Target, the Ig-like C2-type domain of human Fc receptor-like protein 3: PVLTFRAPRAHTVVGDLLELHCESLRGSPPILYRFYHEDVTLGNSSAPSGGGASFNLSLTAEHSGNYSCDADNGLGAQHSHGVSLRVT

Starting minibinder: SSMSLKALLEKIAELIKNDKELVEKLREYIKKGDFKAFFEILLEIVEKDPEIKENAGIIENIIEQDDDDPDNRANARRIAEVIIEFVDELN

All structures and binding effects here were computed, and confirming them would take experiments.

## Variant 1: D71→S and N72→A

In binder helix 5, D71 hydrogen-bonded to target N66 and lay against G82, while N72 rested on target V83 and S84 and bonded to the S84 backbone. Shortening them to serine and alanine had an essentially neutral predicted effect, so the starting design remained the current lead. Both hydrogen bonds disappeared, with S71 still against target G82 and A72 only grazing it, which suggests that these bonds contributed little net stability.

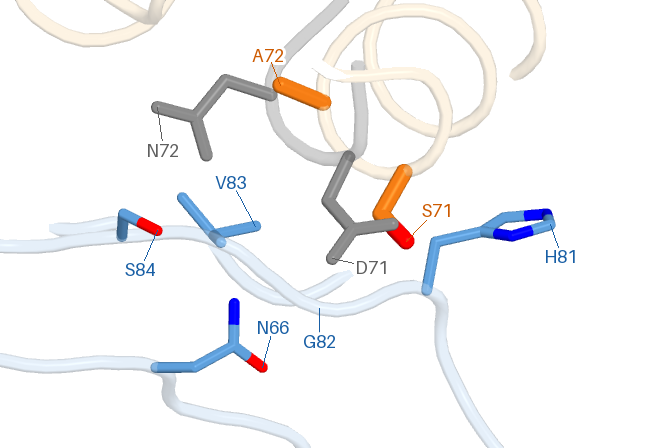
D71→S and N72→A near target N66 and H81 to S84, with old side chains gray, new ones orange and target residues blue. These views use one predicted model apiece and draw its polar contacts as dashes; only those that persist from model to model count as bonds in the text.

## Variant 2: E89→F

Binder E89, in helix 5, formed a salt bridge with target R26. Phenylalanine in its place was predicted to destabilize the complex greatly. No reliable binding arrangement emerged, possibly because the arginine had lost a negatively charged partner.

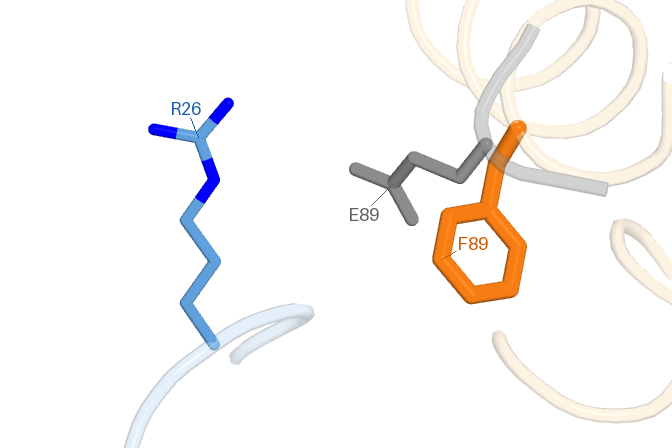
E89→F beside target R26.

## Variant 3: E89→W

The same binder glutamate, paired with target R26, became tryptophan. The predicted effect was strongly negative, and the binder could not be placed with confidence. Two aromatic residues faring alike suggested that a ring could not substitute for the charge.

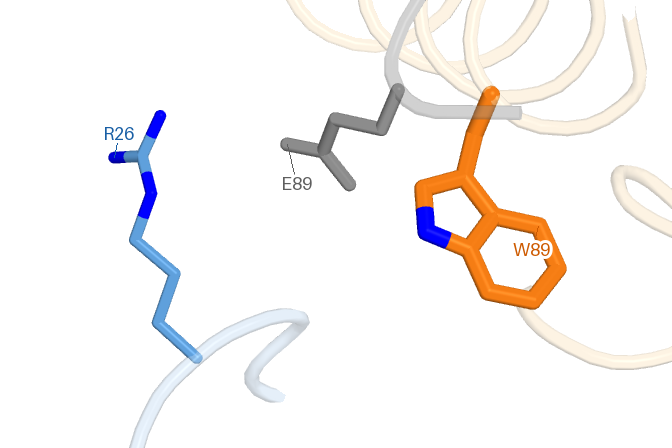
E89→W beside target R26.

## Variant 4: R78→N and E85→V

Two other helix 5 residues faced target R26: binder R78 brought a like charge close to it, and binder E85 formed a salt bridge. Replacing them with asparagine and valine was predicted to destabilize the complex severely, leaving its geometry uncertain. Losing the salt bridge may have outweighed any relief of repulsion, although the two effects were not separated.

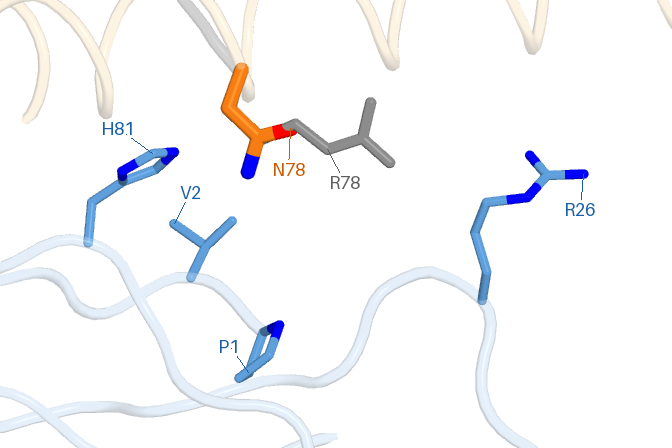
R78→N with target P1, V2, R26 and H81.

## Variant 5: L5→F

In binder helix 1, L5 leaned on target L25 and used its backbone to hydrogen-bond to target E23. With phenylalanine, the predicted effect was negative. The model was too uncertain to show new contacts, but the larger, rigid ring may have fitted poorly.

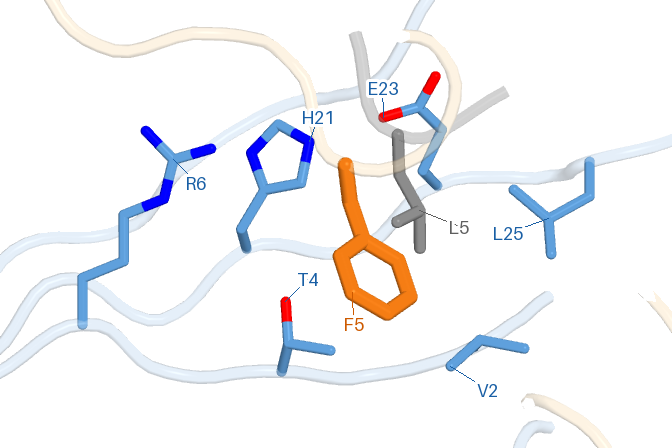
L5→F among target V2, T4, R6, H21, E23 and L25.

## Variant 6: N75→E

Binder N75, in helix 5, hydrogen-bonded to the backbone of target L3 and touched target V83. Glutamate had a large negative predicted effect and gave no dependable model of the complex. A longer side chain, charged and unable to donate a hydrogen bond, probably suited this spot beside the target backbone poorly.

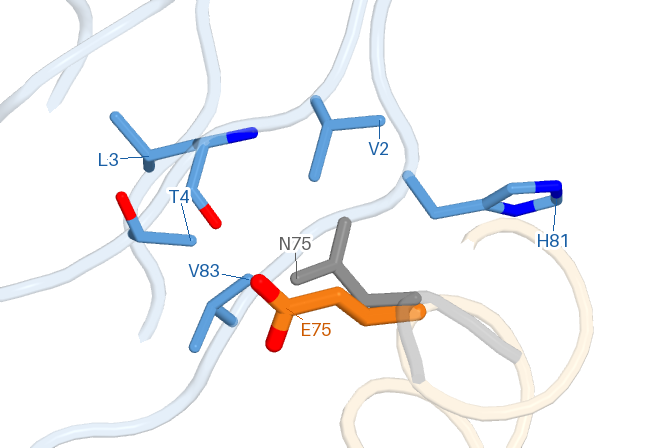
N75→E with target V2, L3, T4, H81 and V83.

## Variant 7: D69→S and N72→L

Binder loop residue D69 hydrogen-bonded to target S84, whose backbone also bonded to binder N72. Serine and leucine at these positions were together predicted to destabilize the complex. The binder's placement became unclear. Disturbing both links to target S84 at once could explain this, but neither mutation could be blamed alone.

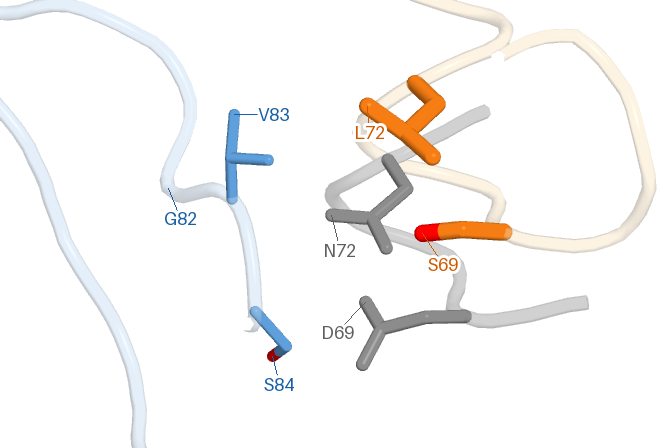
N72→L and D69→S near target G82, V83 and S84.

## Variant 8: L5→T

Binder L5, which contacted target L25 and E23, became the smaller, polar threonine. Predicted stability hardly changed, and the mutation was not kept. T5 retained the backbone bond to target E23 and added a hydrogen bond to target R6. That gain may have been offset by binder Q65 losing its bonds to the target backbone at L3 and F5.

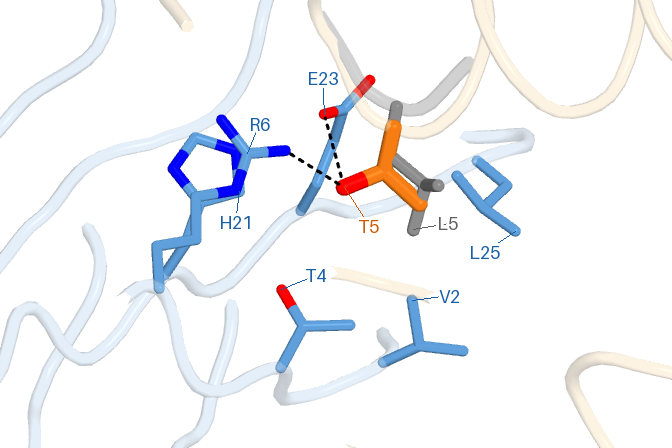
L5→T among target V2, T4, R6, H21, E23 and L25.

## Variant 9: I79→M

I79 in binder helix 5 made a hydrophobic contact with target V2. The predicted effect of methionine was negative. M79 reached target T4 as well as V2, but binder Q65 and N72 lost contact with target V83, and Q65 lost its bond to target L3. The longer chain may have nudged the neighboring interface out of position.

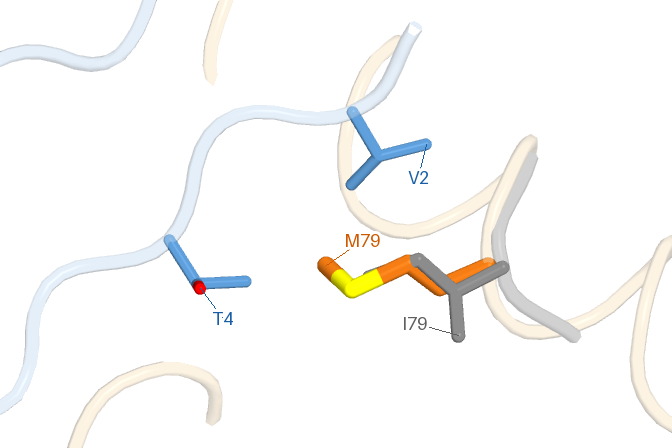
I79→M against target V2 and T4.

## Variant 10: R78→E

This mutation reversed the charge of binder R78, which sat close to the positive target R26. It was predicted to stabilize the complex, and the variant became the current lead. E78 lay against target V2 and H81 and hydrogen-bonded to the histidine, while binder I58 gained contacts with target T4 and R6. Removing the repulsion and adding a polar contact probably both helped.

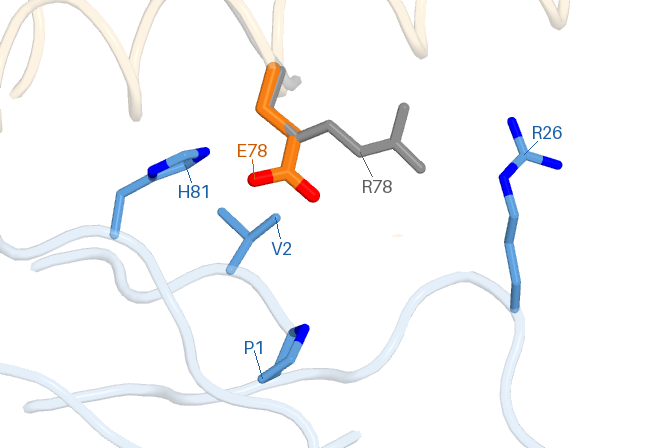
R78→E with target P1, V2, R26 and H81.

## Variant 11: I41→T and N61→Q

Binder I41, in helix 3, had no lasting target contact, whereas N61, in helix 4, touched target F5 and bonded to its backbone. For threonine and glutamine together, the predicted effect was strongly negative. Q61 kept both F5 interactions and T41 stayed off the target, but binder contacts with target R6, A10 and V83 were lost elsewhere. A polar residue at 41 might have disturbed the binder's own packing.

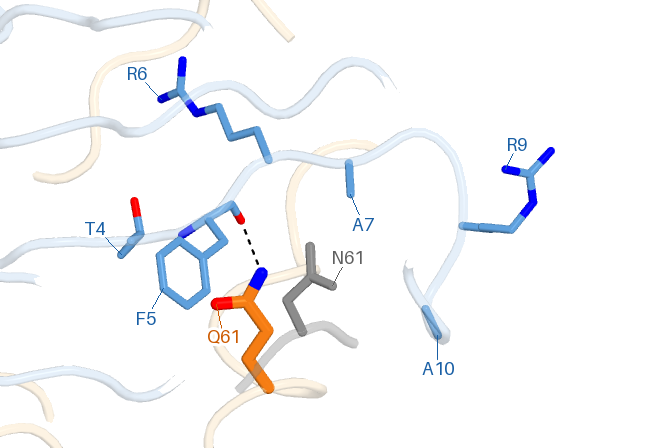
N61→Q near target T4 to A7, R9 and A10.

## Variant 12: I58→V and N61→Q

Here the mutation of binder N61, next to target F5, was paired with a trim of I58, which lay on target T4 and R6 from the same helix. The combination was predicted to stabilize the complex, and both mutations joined R78→E in the current lead.

V58 kept the same partners. Q61 now touched target F5 and A7 and hydrogen-bonded to the backbone of target R9 and A10, and binder E64 gained a bond to target H11. Glutamine's extra reach may have helped, but it had not made these bonds in variant 11, so the credit belonged to the pair.

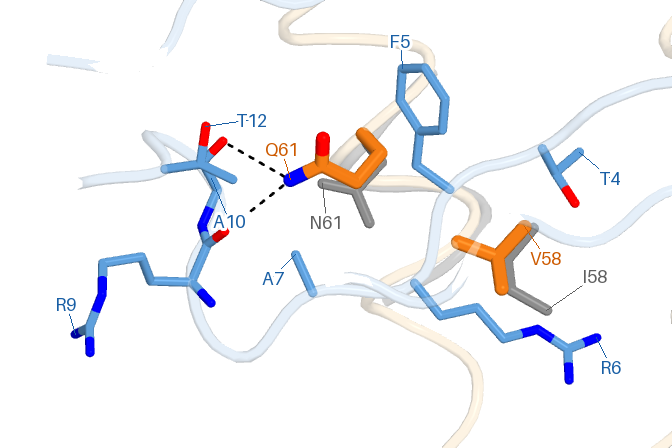
N61→Q and I58→V near target T4 to A7, R9, A10 and T12.

## Variant 13: D69→Q

Glutamine replaced binder D69, the loop residue bonded to target S84. The predicted effect was about neutral, leaving the current lead in place. Q69 only brushed S84, but binder N72 gained a further hydrogen bond to that serine, perhaps compensating.

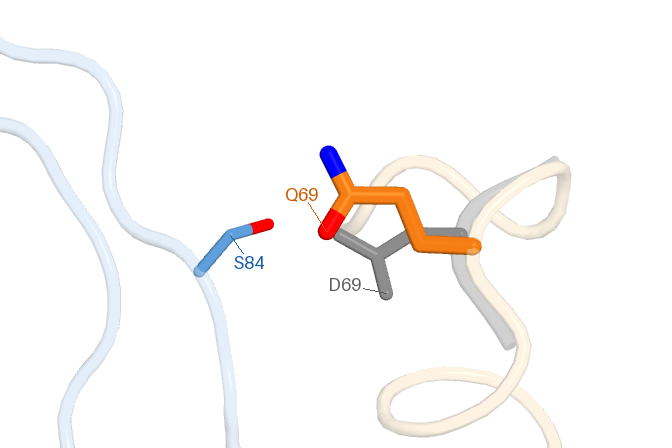
D69→Q beside target S84.

## Variant 14: Y29→F and N72→V

Binder Y29, in helix 2, made no consistent contact with the target, and N72 bonded to the backbone of target S84. Phenylalanine and valine were predicted to destabilize the complex markedly. F29 remained off the interface, V72 merely skimmed target G82 to S84, and binder D71 and E78 lost their bonds to target N66 and H81. Helix 5 seemed to sit less well, and either mutation could have contributed.

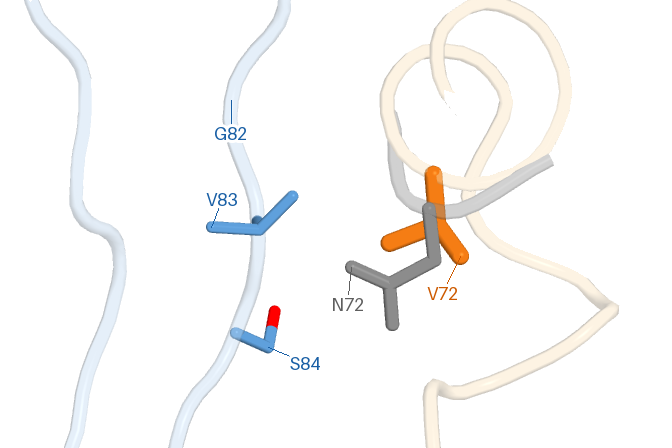
N72→V near target G82, V83 and S84.

## Variant 15: N55→Y

Binder N55 lay in a loop with no regular target partner. Tyrosine had a positive predicted effect and was carried into the current lead. Y55 made only a glancing contact with target R6. Binder E60 reached target A10 and binder N72 added a bond to S84, while binder D69, D71 and N75 lost hydrogen bonds. These mixed changes did not clearly explain the gain.

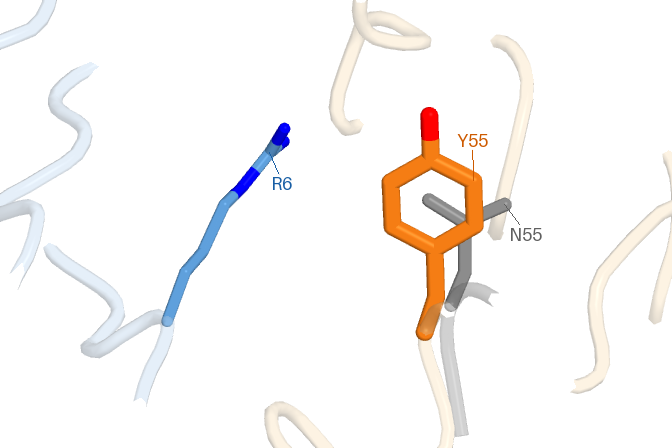
N55→Y beside target R6.

## Variant 16: E60→Y and N72→M

E60, in binder helix 4, touched target A10, and binder N72 bonded to the backbone and side chain of target S84. Tyrosine and methionine left predicted stability much as it was and were not retained. Y60 stayed on target A10, and M72 settled against target V83 and S84. New bonds from binder Q65 to the S84 backbone and from binder D71 to target H81 may have balanced those lost.

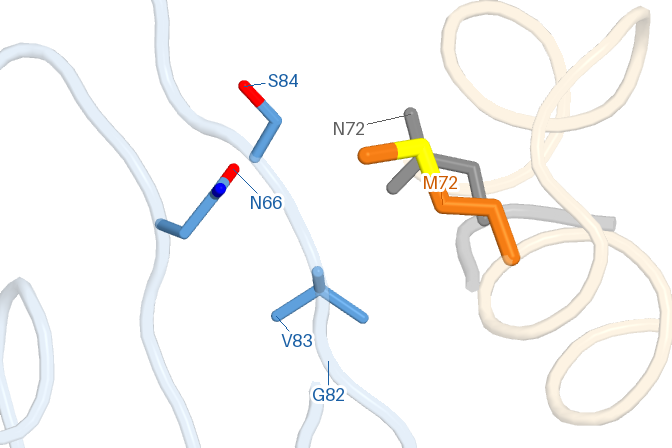
N72→M with target N66, G82, V83 and S84.

## Variant 17: N75→Q

In the current lead, binder N75 rested against target V83. Lengthening it to glutamine was predicted to destabilize the complex greatly. Q75 touched target V2 and H81 and bonded to the L3 backbone, but binder Q61 and E64 lost their bonds to target R9 and H11. Since glutamate had also fared badly, the extra length was a likely cause, perhaps by shifting helix 4 off its contacts.

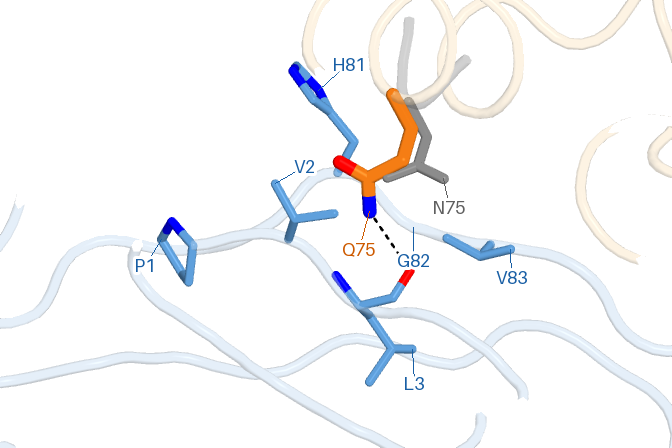
N75→Q among target P1 to L3 and H81 to V83.

## Variant 18: N75→Q and F86→L

Glutamine again replaced binder N75 beside target V83, now with leucine at F86, a helix 5 residue that no longer contacted the target consistently. The predicted effect was strongly negative. Q75 touched target V2 and bonded to H81, L86 found no partner, and binder E60 and Q61 lost contact with target A10 and A7. This again suggested that a longer residue at 75 cost contacts in helix 4.

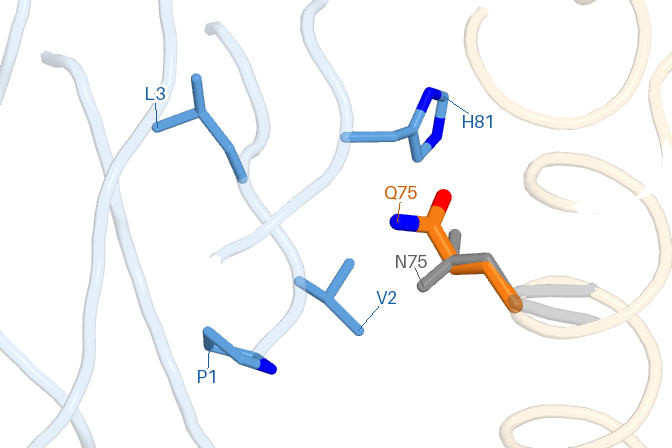
N75→Q near target P1, V2, L3 and H81, with the old binder overlaid on the new pose.

## Variant 19: N72→V

Binder N72, hydrogen-bonded to target S84, became valine with no accompanying mutation. This was predicted to destabilize the complex. V72 lost those bonds and only grazed target G82. Alanine and methionine had been tolerated in paired mutations, so lost bonds were probably not the whole reason; valine's branched shape may also have suited this helical position poorly.

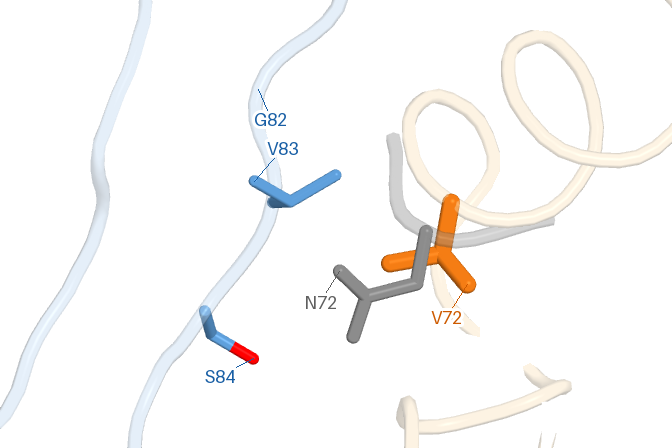
N72→V beside target G82, V83 and S84.

## The final design

The best design was variant 15, carrying N55→Y, I58→V, N61→Q and R78→E. Relative to the start, the predicted effect was strongly positive, and the interface was modelled with confidence.

Final sequence: SSMSLKALLEKIAELIKNDKELVEKLREYIKKGDFKAFFEILLEIVEKDPEIKEYAGVIEQIIEQDDDDPDNRANAREIAEVIIEFVDELN

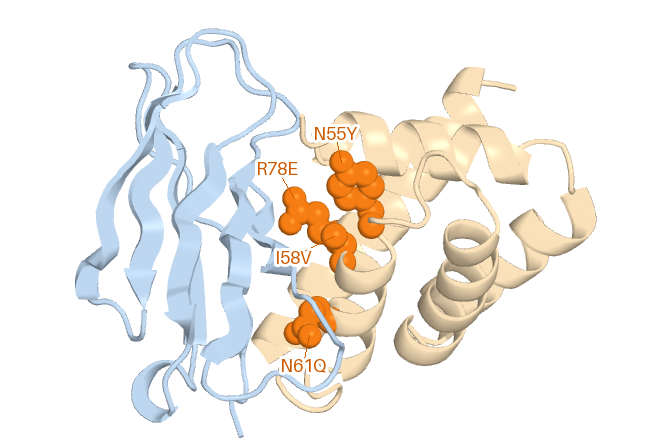
The whole final complex, with the target pale blue, the binder pale orange and the mutated side chains as orange spheres.

## What the predictions favored

Binder helix 5 covered target V2 and H81 to S84. There the predictions favored glutamate at binder position 78 for bonding to target H81, isoleucine over methionine at 79, and a compact asparagine at 75. Asparagine at 72 suited target S84, while binder positions 69 and 71 tolerated some other polar residues.

In helix 4, the favored pairing was a small hydrophobic valine at 58, on target T4 and R6, with glutamine at 61 reaching the target backbone at R9 and A10. Tyrosine was preferred at binder loop position 55, for unclear reasons. Helix 1 held target E23 through backbone bonds and accepted leucine or threonine at position 5.

The predictions disfavored longer side chains at binder position 75, valine at 72, phenylalanine at 5 and a positive charge near target R26. Variants that removed binder E85 or E89 from the starting design also fared badly, although their salt bridges were absent from the final model. Added local contacts were often not enough when others were lost across the interface.